# A helical minibinder on a plant C2 domain protein

Let's begin with an 80-residue minibinder that lays two helices against a C2 domain-containing protein from the plant order Lamiales.

The target reads: MECRIFEITLISANDLEAFRRLCRTKVYATVSIGGAHEKRTPTDRHGEANPAWNYKMRFTLRESMVRHCNTMLVVKLFGRRRFGWDRYIGEVHTPLKELFDYAASSGGSAILGLPVMKGCVASQGGVRFSYRFGDKIVIDKLLLAESVGGWIQC

The starting design reads: NPEVQELLSLMKYFERQGPGEKDNMEFLYRLIKKQYKKLMKSPNVSKEDKKEIKKMYKKAKKHRKKMEKEYKKLEKEAAQ

Predicted starting complex, target first:
């Protein structure tokens, strides 16, 4: 089956929720592609409304997922709480194919800043990330990924 | 219509982007243009929403041109 490596480095976010409510908030981000196997950054303990992670993640994706359909990249932002559930701050979402097409015009990689969304409304803040797509590779299903089961997503 | 609201919001965000964000402006404009064309052809989008989307898209095109001119000025100044 034909696959590609997708690498994304979550660099930072800026201007997340206002000021005081975030002054003690420790922020992490998650990345999912096509609604499957979410990956998470370490928590930034010091940046408050302007966290920085510089954290690289790798996904092995089927070529069909990259080229076809409405496969979405979703980056969610969460604030850690001492008590209770972590607080959802917002998310960046974009079609994976749009990232692929733009990177193709830019030598296979790009650095972007996209708006943090709360529902259908863009906030003032954004997430900066870099990404690249590797070349097509042929993978045997029995040799998938670094872990059992791999993250080939439909 | 959530898709209409998202596109309108994205166009407002785009208008806040300055000339130093050339690559980001290019990516955002590609998204806006594709979504604009999709929604203008959709039977599920009201005529009122299509009018508002069209109005905002005209503003986005104007902003893109303005930022492009400003970027070229910055390039000339840096080259001197």
């Amino acid at each position: 089956m034909e696959c590609r490596i997708f690498e994304i480095t979550l660099i930072s976010a800026n201007d997340l929720e206002a000021f005081r409510r975030l002054c003690r908030t420790k922020v992490y981000a998650t990345v999912s592609i096509g609604g499957a196997h979410e990956k998470r950054t370490p928590t930034d303990r010091h940046g408050e409304a302007n966290p920085a992670w510089n954290y690289k993640m790798r996904f092995t994706l089927r070529e069909s997922m990259v080229r076809h359909c409405n496969t979405m990249l979703v980056v969610k932002l969460f604030g850690r709480r001492r008590f209770g559930w972590d607080r959802y701050i917002g998310e960046v979402h974009t079609p994976l194919k749009e990232l692929f097409d733009y990177a193709a015009s830019s030598g296979g990689s790009a650095i972007l800043g996209l708006p943090v969304m709360k529902g259908c409304v863009a906030s003032q803040g954004g997430v900066r990330f870099s990404y690249r797509f590797g070349d097509k590779i042929v993978i045997d299903k029995l040799l998938l990924a670094e872990s059992v089961g791999g993250w080939i997503q439909c | 219509n959530p898709e209409v609201q998202e596109l309108l919001s994205l166009m407002k965000y785009f208008e806040r982007q300055g000339p130093g964000e050339k690559d980001n402006m290019e990516f955002l404009y590609r998204l806006i243009k594709k979504q604009y064309k999709k929604l203008m052809k959709s039977p599920n989008v009201s005529k009122e929403d299509k009018k508002e989307i069209k109005k905002m898209y005209k503003k986005a095109k104007k902003h893109r041109k303005k930022m492009e001119k400003e970027y070229k000025k910055l390039e000339k100044e840096a080259a001197q």

Binder helix 1 runs along the target's strands and an adjoining loop. Its Glu6 meets target His93, Tyr13 rests on Pro115, and Ser9 and Arg16 hydrogen-bond to the loop's backbone. Binder helix 2 sets Phe27 among target Glu98, Leu99, Tyr102, Leu112 and Leu114, with polar residues around it.

Every structure and outcome here is a computed prediction, plausible but untested by experiment. We compare each mutant with the current lead, the best design up to that point. Substitutions are always in the binder, and residues numbered above 80 always belong to the target.

## The contacts with Ser123 and Tyr102

We start with Arg16Asp and Arg30Trp. Arg16 hydrogen-bonds to the backbone of target Ser123, and Arg30 lies against Tyr102. Predicted affinity is far lower, and the mutant cannot be placed reliably on the target. Without a trustworthy pose, we cannot say whether the new acid or the bulky ring is responsible.

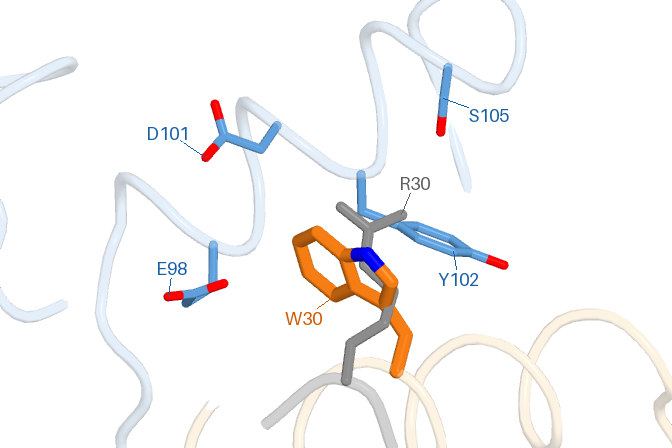
Arg30Trp near Glu98, Asp101 and Tyr102, with the old side chain in gray, the new one in orange and target residues in blue. Only one of the repeated predictions is pictured each time, with dashes for its possible hydrogen bonds; some don't hold up in repeat predictions, and the text doesn't count them.

Now take the same two residues, with the same partners, and make Arg16Glu and Arg30Lys. This mutant ranks worse. Neither new side chain holds a lasting contact, although binder Pro2 and Tyr13 pick up Cys120 and Gly113. Lysine keeps the charge but lacks arginine's flat guanidinium group, which may be what suits the Tyr102 ring.

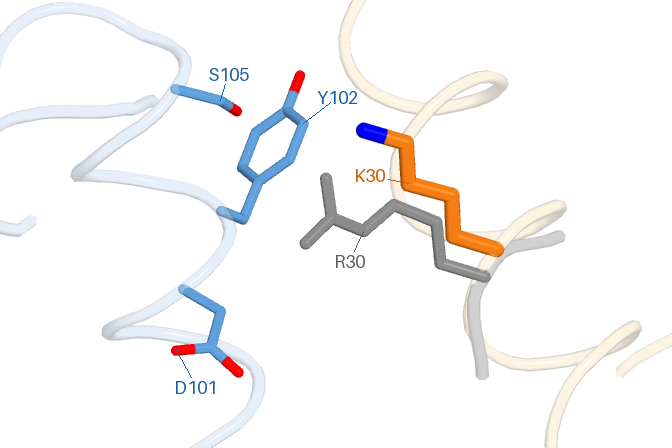
Arg30Lys beside target Asp101, Tyr102 and Ser105.

Next come Glu26Asp and Phe27Lys. Glu26 touches Tyr102, while Phe27 fills the patch lined by that tyrosine and the target's leucines. The pair is predicted to diminish binding sharply, and no dependable pose emerges. Putting a charge into a greasy pocket is the likely cause, though the shortened acid may contribute.

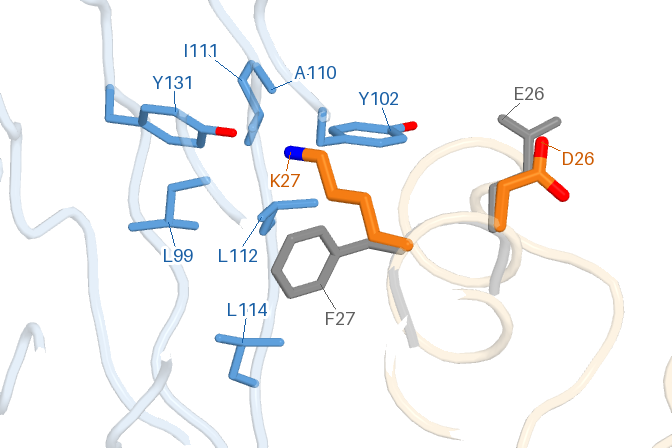
Phe27Lys and Glu26Asp, laid onto the earlier design's pose, with target Leu99, Tyr102, Leu112 and Leu114.

Arg16Met and Glu26Lys again replace partners of the Ser123 backbone and of Tyr102. Predicted affinity is essentially unchanged, so we keep the starting design. Met16 finds no regular partner, and Lys26 still leans on Tyr102. Unless the two effects cancel, the Arg16 hydrogen bond seems dispensable.

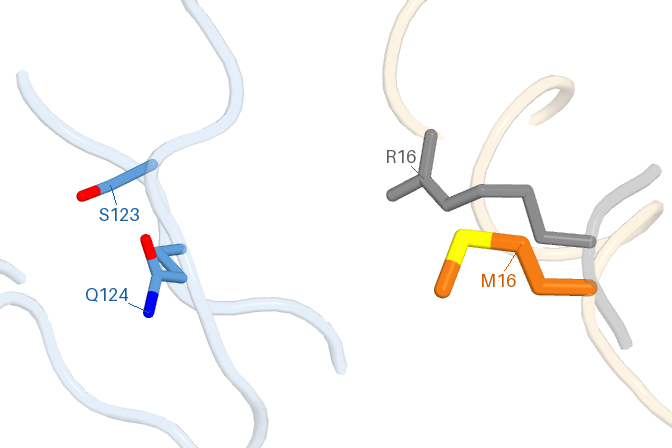
Arg16Met near target Ser123 and Gln124.

## Helix 1 along the strands and loop

Consider Ser9Val with Tyr13Ile. Ser9 touches Val121 and hydrogen-bonds to the backbone of Ala122, and Tyr13 covers Pro115. The mutant ranks far worse. Val9 only grazes Met117 and Cys120, Ile13 contacts Pro115 and Ala122, and binder Glu6 loses His93. Valine cannot replace the hydroxyl's bond, and both newcomers are beta-branched, which may unsettle the helix.

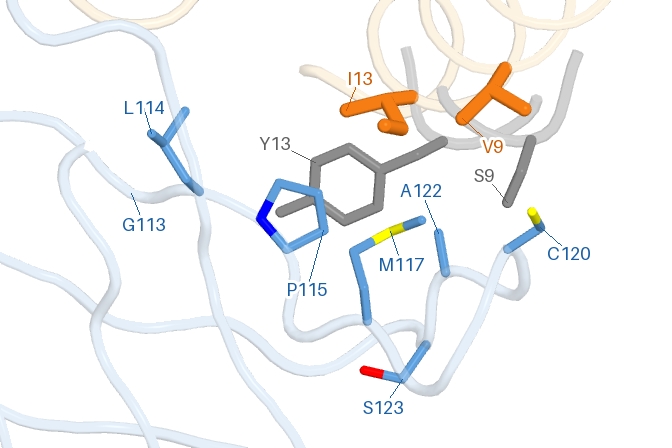
Ser9Val and Tyr13Ile facing target Pro115, Met117, Cys120 and Ala122.

What about Glu6Asn with Tyr13Leu? Glu6 hydrogen-bonds to His93 and lies against it and Met117, while Tyr13 sits on Pro115. Predicted affinity is much lower, with no credible arrangement of the complex. Aromatic rings stack well on proline, so losing this one may matter, but asparagine's shorter reach could hurt too.

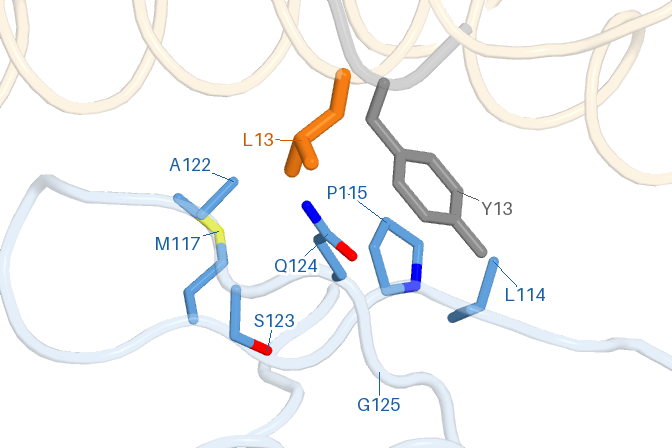
Tyr13Leu near target Leu114, Pro115 and Ala122.

Glu6Tyr and Ser9Phe put rings in place of the residues that hydrogen-bond to His93 and Ala122. Together they are predicted to diminish binding. Tyr6 bonds to the His93 backbone and still touches His93 and Met117, while Phe9 spreads over Pro115, Met117 and Ala122. That added surface perhaps fails to repay the loss of serine's hydrogen bond.

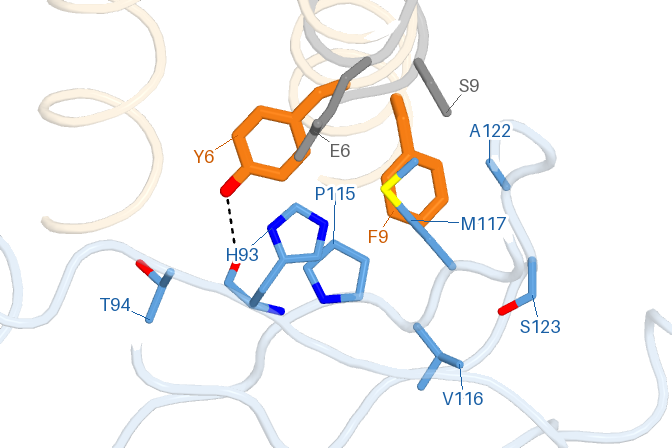
Glu6Tyr and Ser9Phe with target His93, Pro115, Met117 and Ala122.

## The flanks, from Cys120 to Glu98

Now we try Pro2Arg and Glu26Arg. Pro2 only brushes Cys120, and Glu26 lies on Tyr102. This mutant ranks better and becomes the current lead. Arg2 settles against Cys120, and Arg26 keeps the tyrosine contact. Binder Tyr13 gains a hydrogen bond to the Gly113 backbone and Asp23 reaches Ala110, while Glu6 lets go of His93 and Asp23's backbone bond to Tyr102 disappears. Arginine may suit both the ring and the nearby acids Glu98 and Asp101, but we cannot separate the two substitutions.

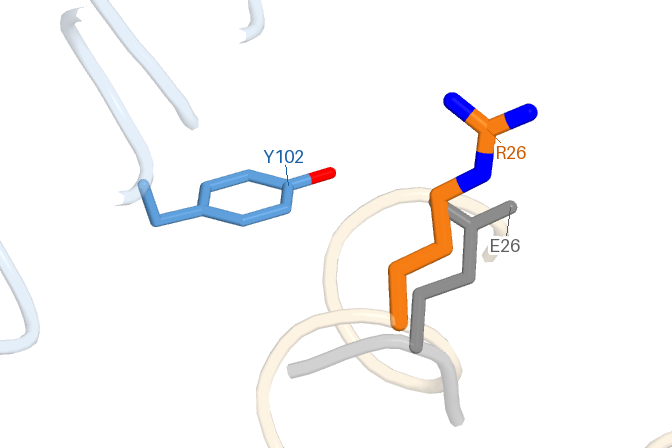
Glu26Arg beside target Tyr102.

On this new lead, we make Ser9Met and Lys34Val. Ser9 here hydrogen-bonds to the Cys120 backbone and touches Val121 and Ala122, and Lys34 forms a salt bridge with Glu98. Predicted affinity is far lower. Met9 contacts Met117, Ala122 and Ser123, while Val34 is left without a partner. Binder Tyr13 and Arg16 lose their bonds to the target's backbone, though Glu6 regains His93 and Arg30 pairs with Glu98. A larger residue at position 9 may be displacing helix 1.

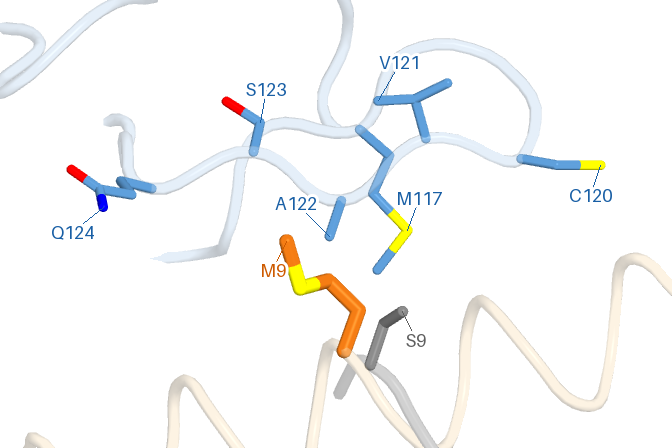
Ser9Met against the target loop, including Met117, Ala122 and Ser123.

Then we have Gln5Arg and Arg16Gln. Gln5 touches Cys120, and Arg16 bonds to the Ser123 backbone and rests on Gln124. The pair is predicted to boost binding, and we carry both substitutions forward in the current lead. Arg5 stays on Cys120, while Gln16 makes no persistent contact. Binder Glu6 recovers its bond to His93, and Tyr13 trades Gly113 and Leu114 for Ala122. Leu10 slips from Pro115, and Lys34 approaches the similarly charged Lys97. These mixed changes do not clearly explain the gain.

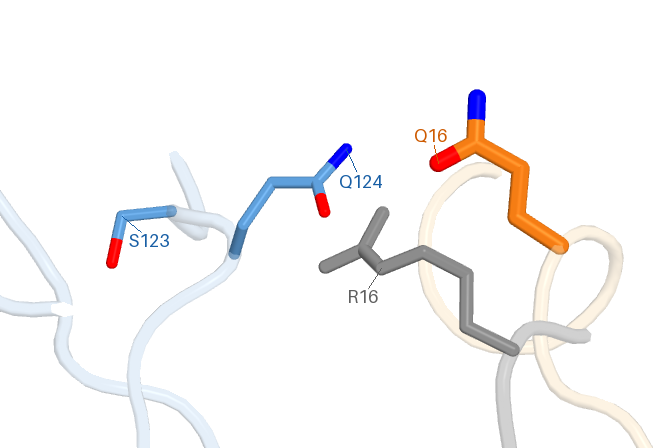
Arg16Gln near target Ser123 and Gln124.

## Helix 2 and its neighbours on helix 1

Asp23Tyr and Arg30Trp both replace residues touching Tyr102, to which Asp23 also hydrogen-bonds. The mutant ranks worse. Tyr23 moves to Ile111, and Trp30 bonds to Glu98 while contacting Asp101 and Tyr102. Binder Asn24 loses Leu112. The rings find partners, but the lost bond to Tyr102, or the lost positive charge beside the target's acids, probably matters more.

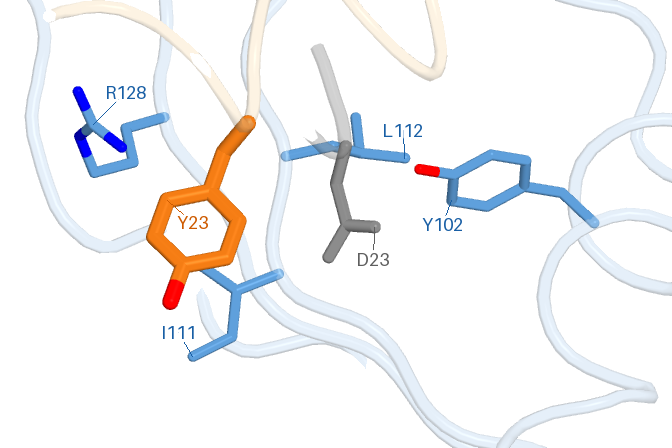
Asp23Tyr with target Tyr102, Ile111 and Leu112.

Look next at Tyr13Phe and Asn24Phe. Tyr13 touches Pro115 and Ala122, while Asn24 lies against Leu112 and Gly113 and hydrogen-bonds to the glycine's backbone. Predicted affinity is lower. Phe13 keeps the tyrosine's contacts, and Phe24 covers Gly113, Leu114 and Pro115. Binder Leu10, Leu28 and Arg30 also gain contacts, yet covering the strand's backbone without bonding to it may be the greater cost.

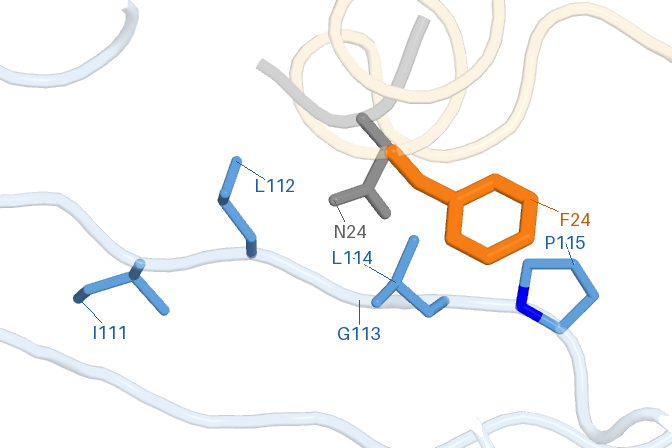
Asn24Phe over target Gly113, Leu114 and Pro115.

With Asp23Leu and Arg30Ala, we return to the aspartate that bonds to Tyr102 and the arginine that lies against it. These are predicted to diminish binding. Leu23 touches the tyrosine but can bond to it only through its backbone, Ala30 scarcely reaches Glu98, and binder Asn24 loses Leu112. Tyr102 seems to prefer its polar partner and its arginine cover.

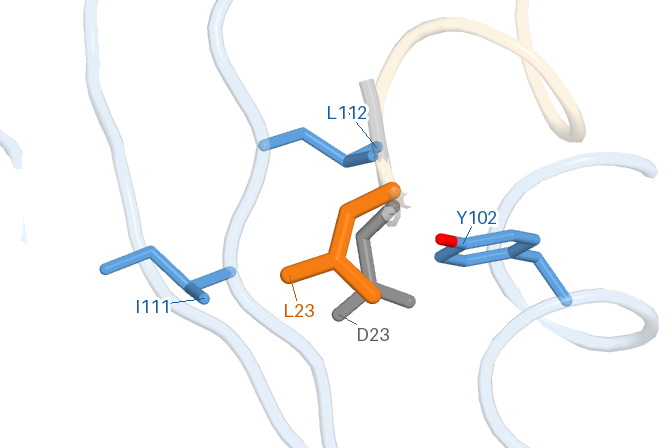
Asp23Leu beside target Tyr102, Ile111 and Leu112.

In Leu10Ile with Arg26Lys, the outgoing leucine just skims Pro115 and the arginine rests on Tyr102. The result ranks worse. Ile10 contacts Met117 and binder Leu31 gains Pro95, but Lys26 hardly meets Tyr102, Tyr13 loses Ala122 and Asn24 loses Leu112. Lysine was in an even-ranking mutant when it replaced glutamate here, so arginine's shape may count for more than its charge.

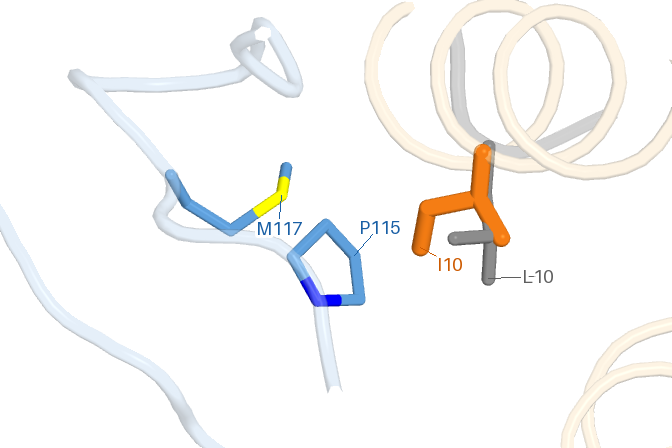
Leu10Ile near target Pro115 and Met117.

Arg5Lys and Arg30Gln replace arginines lying on Cys120 and Tyr102. For this mutant, predicted affinity is lower. Lys5 keeps its contact, whereas Gln30 only brushes the tyrosine, although Asp23 adds a backbone bond to it. The thinner contact at position 30 is a likely cause, in line with the other replacements there.

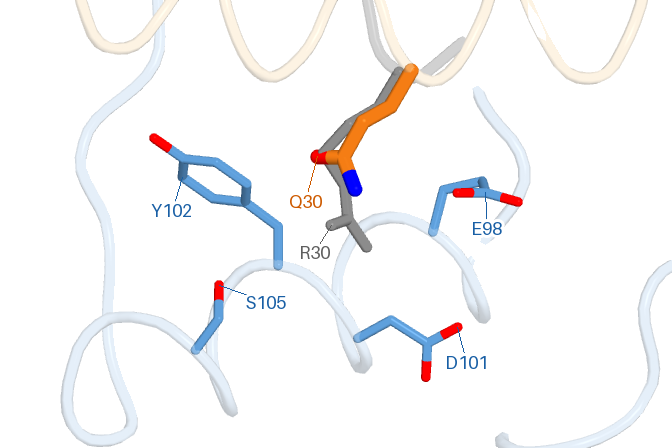
Arg30Gln near target Glu98, Asp101 and Tyr102.

Now pair Asp23Tyr with Leu28Lys. Asp23 hydrogen-bonds to Tyr102, and Leu28 sits against Leu114. The mutant ranks far worse, and its position on the target is uncertain. Tyr23 still allowed a pose when paired with Trp30, so suspicion falls on the charge brought up against Leu114.

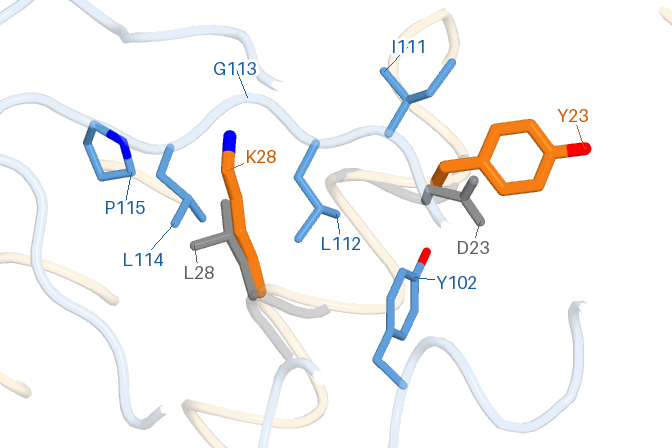
Asp23Tyr and Leu28Lys with target Tyr102, Leu112 and Leu114.

Take Asp23Glu with Lys34Ala. Asp23 bonds to Tyr102, while Lys34 forms salt bridges with Glu98 and Asp101 but lies near Lys97. Predicted affinity is about level, and the current lead stands. Glu23 bonds to Tyr102 through both side chain and backbone, Ala34 just grazes Glu98, and binder Leu31 gains Thr94. The lost salt bridges may be offset by these contacts and by relief from Lys97's repulsion.

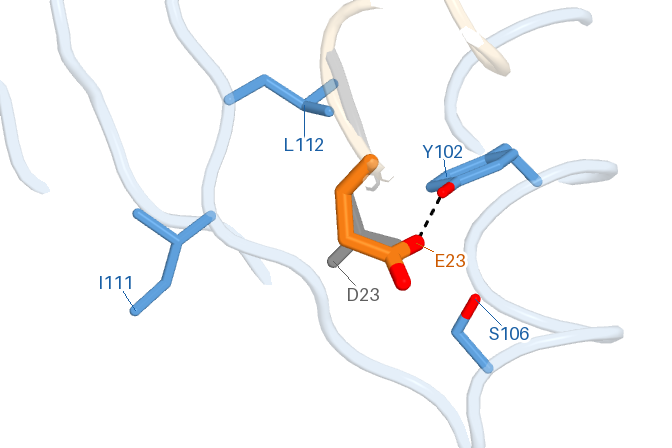
Asp23Glu with target Tyr102, Ser106 and Leu112.

## The interface as a whole

The best design carries Pro2Arg, Gln5Arg, Arg16Gln and Glu26Arg. It ranks far better than the start, and its interface is predicted with confidence, including a salt bridge from binder Glu21 to target Arg128.

Its sequence is: NREVRELLSLMKYFEQQGPGEKDNMRFLYRLIKKQYKKLMKSPNVSKEDKKEIKKMYKKAKKHRKKMEKEYKKLEKEAAQ

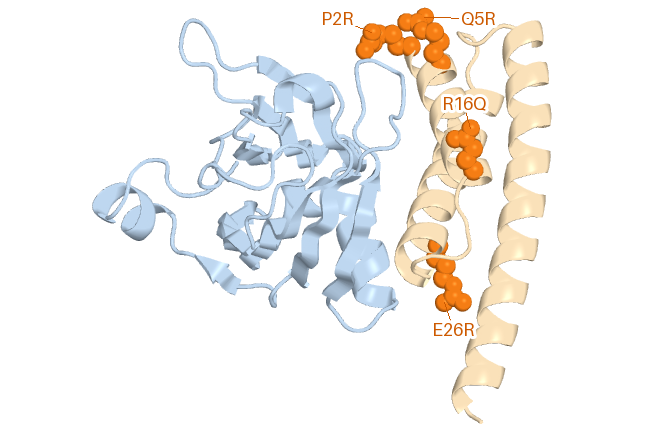
The final complex, with the target in pale blue, the binder in pale orange and the side chains that differ from the start as orange spheres.

So what does this target want? All the substitutions came in pairs, so these preferences are inferences. The predictions favor a hydrophobic centre, with binder Phe27 and Leu28 on the patch around target Leu114, and disfavor lysine at either position. Around target Tyr102, they favor arginines at 26 and 30 and an acid at 23. Binder Asn24 should keep its bond to the Gly113 backbone.

On helix 1, they favor Glu6 at His93, a small hydrogen-bonding serine at 9, tyrosine at 13 over Pro115, and arginines at 2 and 5 beside Cys120. Position 16 can be neutral, though mutants with an acid there rank worse, and the Lys34 salt bridges appear optional. Above all, the predictions argue against trading the polar side chains at 9, 23 and 24 for greasy ones, even when the trade adds contact surface.